Student: What is the target, and what is the site like?

Tutor: It is an ANR family transcriptional regulator from Salmonella, or possibly one domain of it. The site spans helices and loops, mixing aromatic side chains with charged ones, many of them positive.

Student: Here is the target sequence: MAGTSDYARNTYRCYAVGARRCEQAGEYEKAAVLWFKASERPCKARSRKWAEDRADFCRHAATGRWSKPDERKRV

And here is the starting design, a 92-residue minibinder: SEEERLVRELARIFLAFANGKISESELERKASAALSKIVRVKDRQGKEADFNAVAQAVVAEIAKKGVSDSELRRLFPDVYDAIHGFIIENDN

Modelled complex:
Amino acid sequence: MAGTSDYARNTYRCYAVGARRCEQAGEYEKAAVLWFKASERPCKARSRKWAEDRADFCRHAATGRWSKPDERKRV
Amino acid sequence: SEEERLVRELARIFLAFANGKISESELERKASAALSKIVRVKDRQGKEADFNAVAQAVVAEIAKKGVSDSELRRLFPDVYDAIHGFIIENDN
């Protein structure tokens, strides 16, 4: 199936649960994107702050020493 | 402060879990109770609890206990997952 049309729910919770799963799997680049998307959704201040901080953490983790060939972007 | 005491309590709870002294179920119960108290403290002050700051403070308190870097890295997900689980169940 070639359709990549996103069936994704666009709620804070849906993005945050996906982000957590990616983070637990060590897929930090994907997790960072999903945390950022969660932070853009209607949510309480605590939830938004959490998502923003986790996105930042995951971006750094994606560039860290995860034994992958230089995961640091040229940033 | 009472918030600082609750942060130290959270750190002790996570260390107890890491040392096999309490179960995952007991971790969730005790952490939830402490987080609820932090919310109540902040509510009395007319403020919103900043759980990102709480998580960072818990990690810092754990680091003060002389926990090795490898153990601390193992505990980071547990601290953050527990606090996030509380947020999901109570805010959204």
């Amino acid at each position: 199936m070639a359709g990549t049309s996103d069936y994704a729910r666009n709620t804070y919770r849906c993005y945050a649960v996906g982000a957590r799963r990616c983070e637990q799997a060590g897929e930090y680049e994907k997790a960072a994107v999903l945390w950022f998307k969660a932070s853009e959704r209607p949510c309480k201040a605590r939830s938004r702050k959490w998502a923003e901080d986790r996105a930042d953490f995951c971006r750094h983790a994606a560039t860290g020493r995860w034994s992958k060939p230089d995961e640091r972007k040229r940033v | 402060s009472e918030e600082e005491r609750l942060v130290r309590e959270l750190a002790r709870i996570f260390l107890a879990f890491a040392n096999g002294k309490i179960s995952e179920s007991e971790l969730e119960r005790k952490a939830s109770a402490a987080l609820s108290k932090i919310v109540r403290v902040k509510d009395r002050q007319g403020k919103e609890a900043d759980f990102n700051a709480v998580a960072q403070a818990v990690v810092a308190e754990i680091a003060k206990k002389g926990v090795s870097d490898s153990e601390l890295r193992r505990l980071f997900p547990d601290v953050y997952d527990a606090i996030h689980g509380f947020i999901i169940e109570n805010d959204n």

How should I read the comparisons?

Tutor: The structures are computed, and every effect on binding is a prediction, not a measurement. Each variant is built on and compared with the template, the best design so far.

Student: What does Tyr80Asp/Asn90Asp do to the binder?

Tutor: It is predicted to weaken binding. In binder helix 4, Tyr80 rests against target Trp50 and Arg54, while Asn90 has no consistent partner. The variant has no reliable bound arrangement. Swapping an aromatic ring for a charge may cost packing, but the two substitutions cannot be separated here.

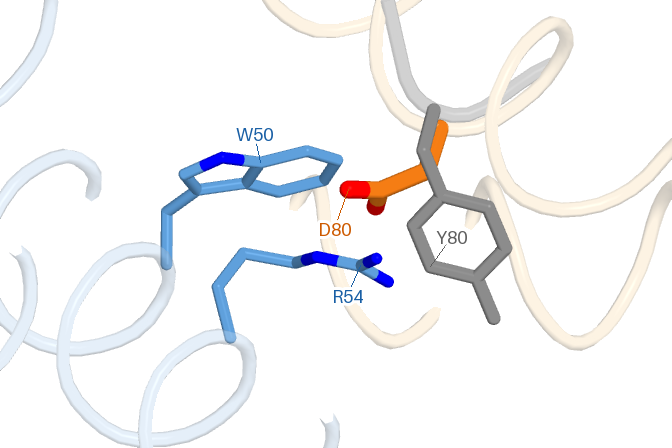
Tyr80Asp overlaid on the template's pose near target Trp50 and Arg54, with the old side chain gray, the new one orange and target residues blue. Dashes in these pictures mark polar contacts in a single prediction; the text follows the consensus of the predictions, so the two can differ.

Student: What about Asp91Trp?

Tutor: That gives a predicted loss. Asp91, in the binder's tail, lies against target Lys44 and forms a salt bridge with Arg46. Tryptophan replaces the complementary charge with bulk, which may be why the binder's placement becomes uncertain.

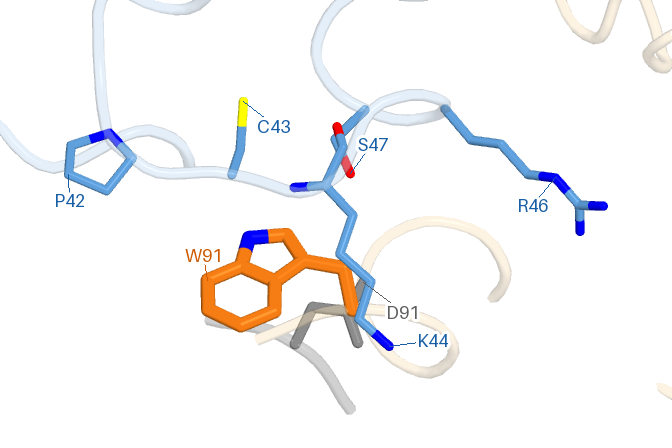
Asp91Trp beside target Lys44, Arg46 and Ser47.

Student: And Asn52Arg?

Tutor: Binding is predicted to weaken. Asn52, in binder helix 3, touches target Trp50 and hydrogen-bonds to Asp53. Arginine might seem a natural partner for that aspartate, but no dependable complex emerges. It may be too long for the space.

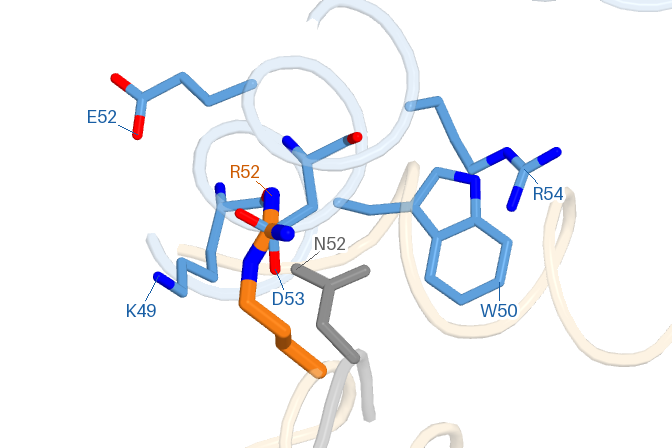
Asn52Arg overlaid on the template's pose near target Trp50, Asp53 and Arg54.

Student: How does Ala49Gln fare?

Tutor: It brings a predicted loss, with no clear docking position. This binder loop alanine has no lasting target contact, so the contacts do not explain the result.

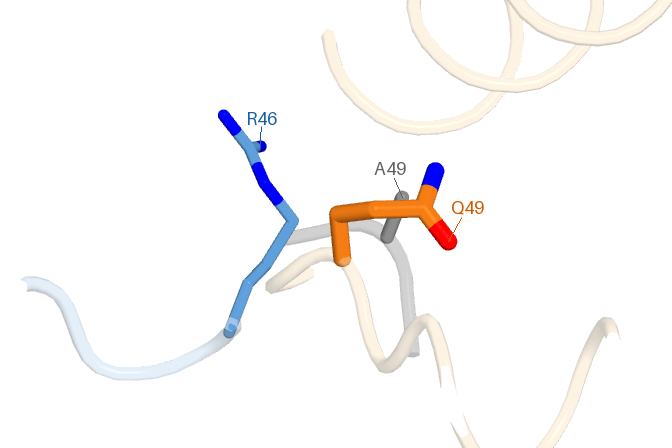
Ala49Gln overlaid on the template's pose near target Arg46.

Student: What happens with Ile88Gln?

Tutor: The substitution is predicted to weaken binding. Ile88, on binder helix 4, leans on target Arg13, whereas the variant cannot be placed reliably. Arginine has a hydrocarbon stem, which plausibly suits isoleucine better than a polar amide.

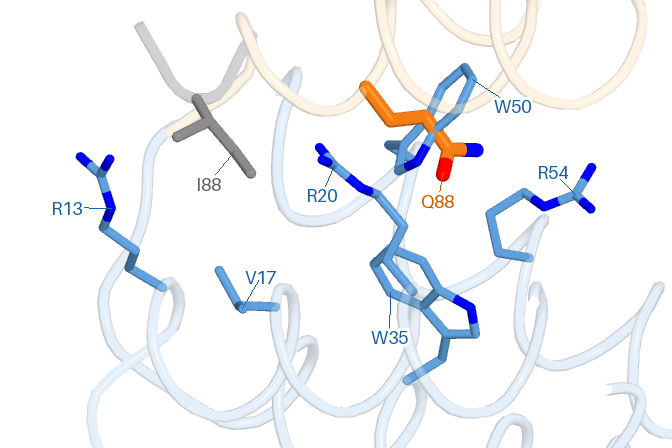
Ile88Gln overlaid on the template's pose near target Arg13, Val17 and Arg20.

Student: And Glu48Pro?

Tutor: A predicted loss follows. The binder's loop glutamate forms a salt bridge with target Arg46. Proline removes the charge and restricts the backbone, and either could account for the poorly defined complex.

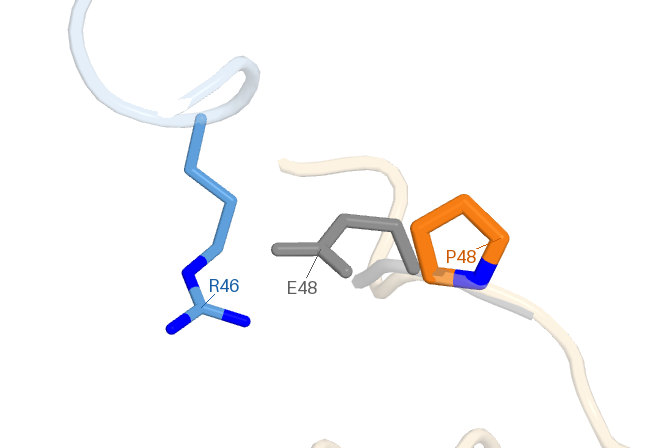
Glu48Pro overlaid on the template's pose near target Arg46.

Student: What does Tyr80Thr do?

Tutor: It yields a predicted gain and becomes the template. Threonine keeps tyrosine's contact with target Trp50 but gives up Arg54. The binder shifts, losing the salt bridge from its Asp91 to target Arg46. A smaller, uncharged side chain may let helix 4 settle more comfortably against the tryptophan.

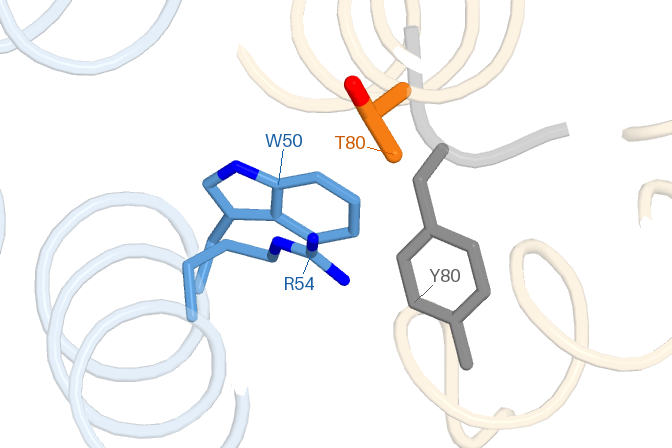
Tyr80Thr beside target Trp50 and Arg54.

Student: How about Asp69Glu/Phe76Tyr?

Tutor: The pair is predicted to strengthen binding, and both enter the template. In binder helix 4, position 69 has no steady target partner before or after. Tyr76 preserves the ring's packing against target Phe57 and adds a hydrogen bond to Arg54. The new hydroxyl is the likelier cause, though this variant alone cannot establish that.

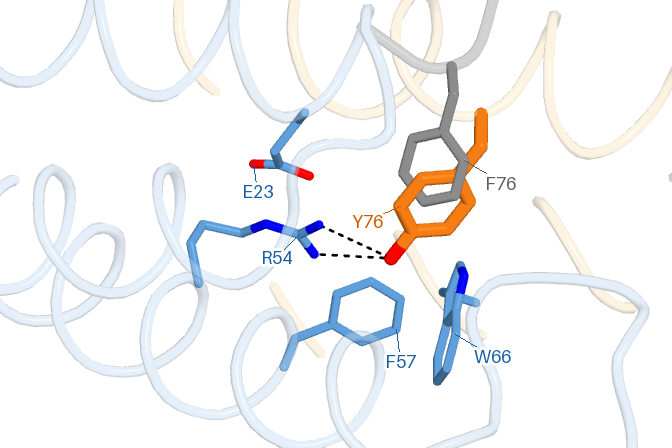
Phe76Tyr beside target Arg54 and Phe57.

Student: What about Phe51Leu?

Tutor: That is a predicted loss. Phe51, in binder helix 3, sits against target Trp50, which leucine only grazes. Binder Asn52 picks up contact with that tryptophan, while binder Asn90 loses its backbone hydrogen bond to target Arg46. The broad ring probably covers Trp50 better.

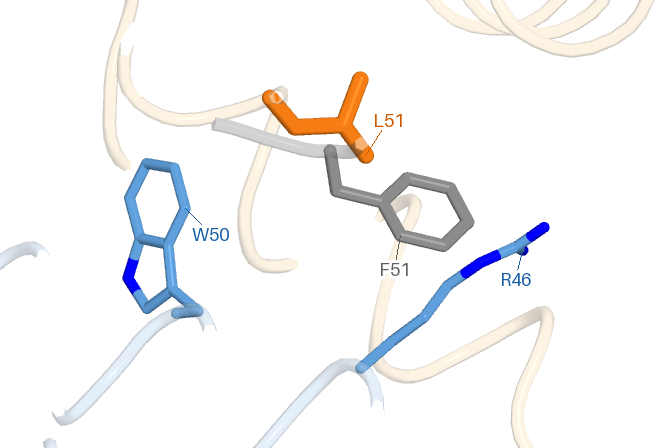
Phe51Leu beside target Arg46 and Trp50.

Student: And Asp91Tyr/Asn92Tyr?

Tutor: The predicted loss is large. In this template, binder Asp91 makes hydrogen bonds with target Lys44, Arg46 and Ser47, largely involving backbone atoms, while binder Asn92 just brushes Lys44 and Arg46. With both tyrosines there is no trustworthy pose. Disruption of that network is plausible, but neither substitution can yet be singled out.

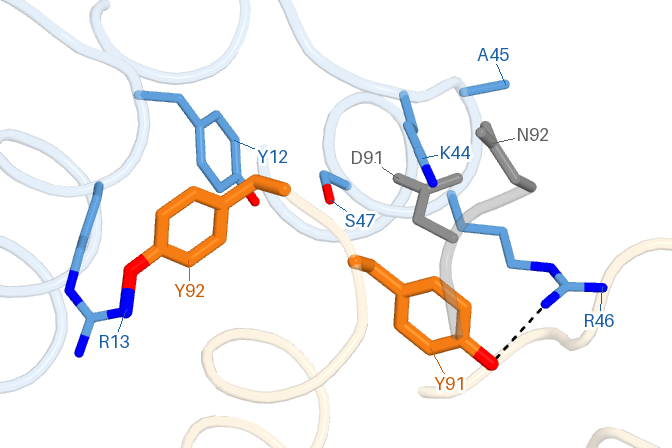
Asp91Tyr/Asn92Tyr beside target Lys44, Arg46 and Ser47.

Student: What comes of Pro77Phe?

Tutor: Predicted binding is about the same, so the template keeps proline. On binder helix 4, phenylalanine extends the contact with target Gln24 to Glu23, and binder Arg73 gains a hydrogen bond to the Gln24 backbone. The bond from binder Asn90 to target Arg46 disappears, so the changes may cancel.

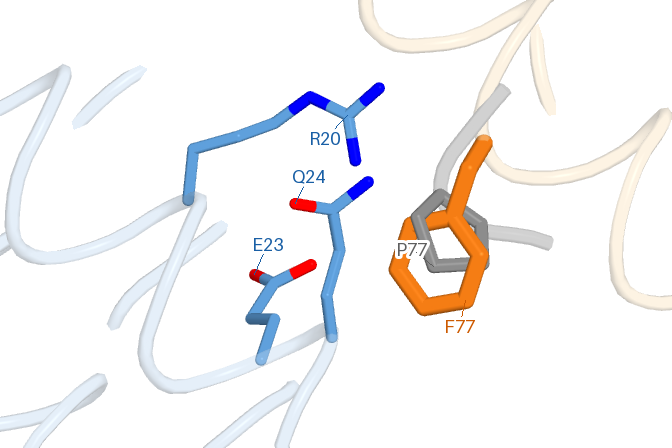
Pro77Phe beside target Arg20, Glu23 and Gln24.

Student: How does Ile88Val compare?

Tutor: It is predicted to weaken binding. Binder Ile88 now only skims target Ser47, and valine skims Ser47 and Tyr12. Elsewhere, binder Phe51 gains contact with target Arg46, but binder Asn90 and Asp91 lose hydrogen bonds to it. The shorter side chain may act indirectly, by changing how the tail sits.

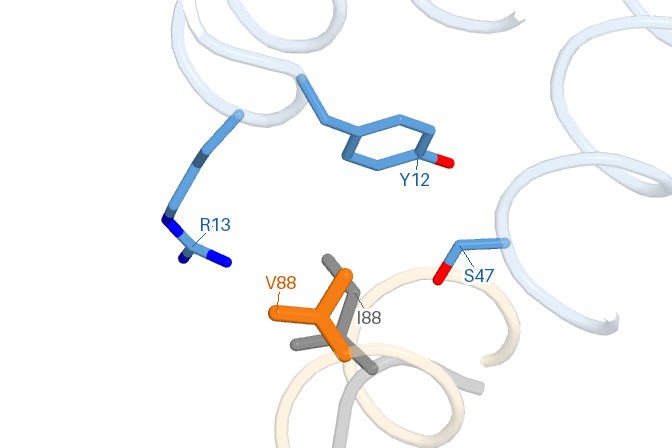
Ile88Val beside target Tyr12, Arg13 and Ser47.

Student: And Asp43Glu?

Tutor: There is essentially no predicted change, and the template stays. Asp43, in binder helix 2, has no stable target contact, and the longer glutamate only just reaches target Arg46, apparently too lightly to matter.

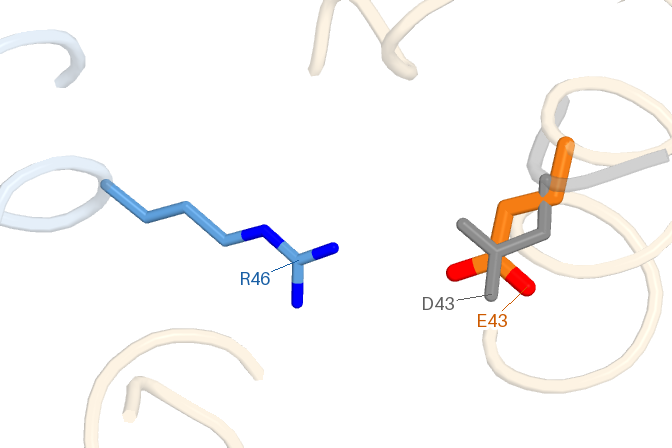
Asp43Glu beside target Arg46.

Student: What does Asp50Leu do?

Tutor: It is predicted to weaken binding sharply. This binder loop aspartate sits near target Asp53, so removing a like charge might look helpful, yet the variant finds no convincing placement. The contacts do not explain this. Perhaps aspartate supports the loop's shape leading into helix 3.

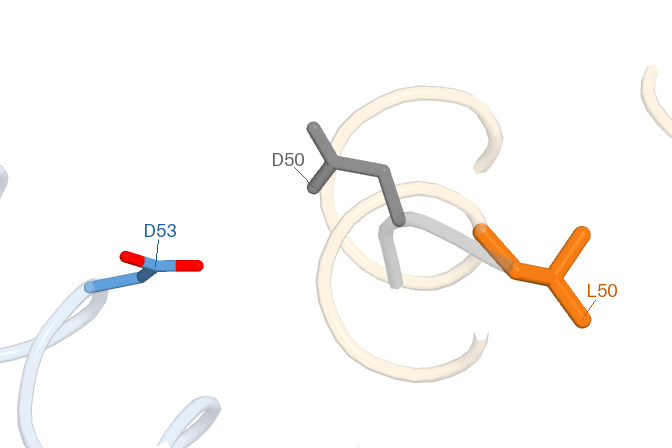
Asp50Leu overlaid on the template's pose near target Asp53.

Student: What about Asn92Tyr alone?

Tutor: By itself it gives a predicted loss. Tyrosine lies against target Arg46, which asparagine only brushes, but binder Asn90 loses its backbone hydrogen bond there. That bond also disappears with Pro77Phe at no net cost, so it is at most a partial explanation.

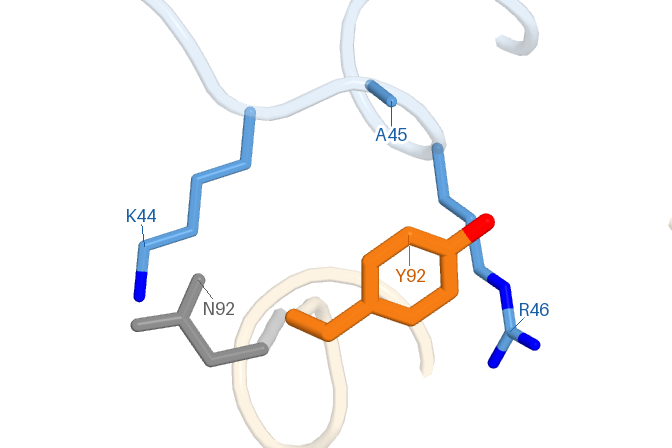
Asn92Tyr beside target Lys44, Ala45 and Arg46.

Student: And the reversal, Glu69Asp?

Tutor: Predicted binding holds level, and the template retains Glu69. Neither acid engages the target steadily. This points to Phe76Tyr as the source of the earlier pair's predicted gain.

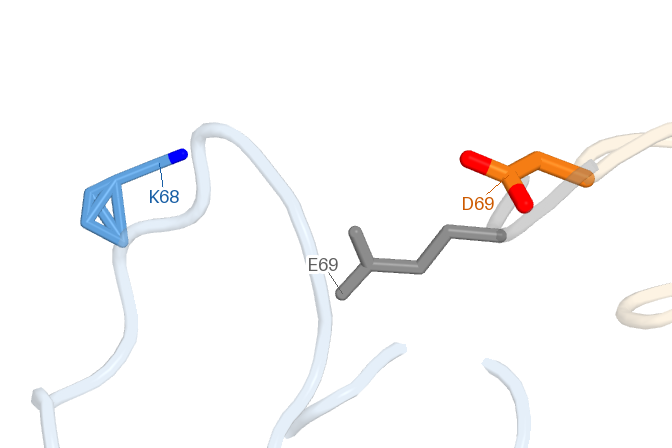
Glu69Asp shown with target Lys68.

Student: What does Asp91Tyr do alone?

Tutor: It produces a large predicted loss, with no credible docking, so it suffices to give the kind of drop seen with both tyrosines. Since tryptophan also fares poorly here, the target's Lys44 to Ser47 stretch seems to prefer a small acid that accepts hydrogen bonds.

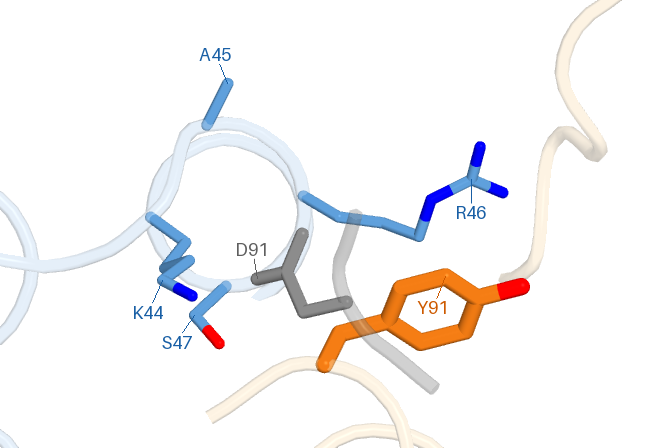
Asp91Tyr beside target Lys44, Arg46 and Ser47.

Student: How about His84Ser?

Tutor: This brings a large predicted gain and joins the template. His84, on binder helix 4, hydrogen-bonds to target Tyr12 and contacts Trp35 and Trp50. Serine instead hydrogen-bonds to Trp50 and nestles against Arg20 and Trp35. The binder shifts: its Asp43 forms a salt bridge with target Arg46, and its Glu48 and Phe51 close against that arginine. In exchange, binder Asn52 loses a hydrogen bond to target Arg54, and binder Pro77 and Ile87 leave target Gln24 and Arg46, respectively. The smaller side chain probably permits a better overall fit.

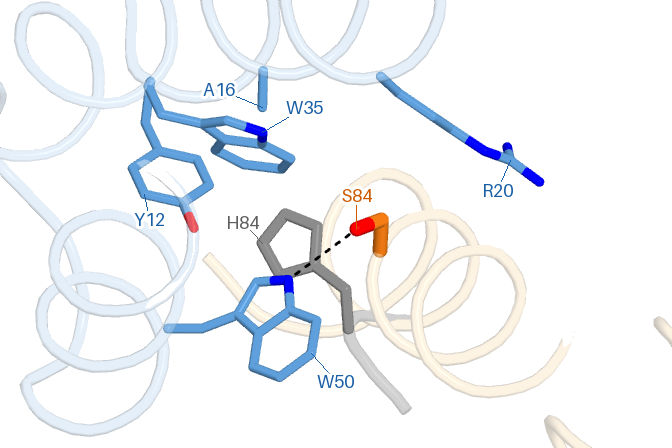
His84Ser beside target Tyr12, Arg20, Trp35 and Trp50.

Student: Which design comes out best overall?

Tutor: The one carrying Asp69Glu/Phe76Tyr/Tyr80Thr/His84Ser, with a large predicted gain over the start and a confidently modelled interface. Its sequence is: SEEERLVRELARIFLAFANGKISESELERKASAALSKIVRVKDRQGKEADFNAVAQAVVAEIAKKGVSESELRRLYPDVTDAISGFIIENDN

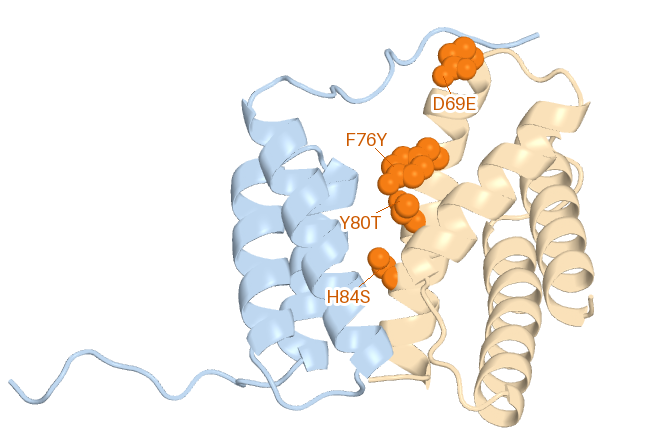
The whole final complex, with the target pale blue, the binder pale orange and side chains that differ from the start as orange spheres.

Student: So what does this target want from a binder?

Tutor: The predictions favor surrounding target Trp50 with the binder's Phe51, Thr80, Ile83, Ser84 and Ile87. An aromatic ring is preferred at 51, but compact hydroxyl-bearing side chains beat the original rings at 80 and 84. Tyrosine at binder position 76 serves both target Phe57 and Arg54. Isoleucine at 88, which ends up against target Arg13, Ala16, Val17 and Arg20, does better than glutamine or valine in the templates where they are compared.

They also favor acids around target Arg46, supplied by binder Asp43, Glu48 and Asp91, the last also engaging target Lys44 and Ser47. On the binder, they argue against bulky aromatics at 91 and 92, arginine at 52, and the loop substitutions Glu48Pro, Ala49Gln and Asp50Leu, even where the original residue appears to offer the target little.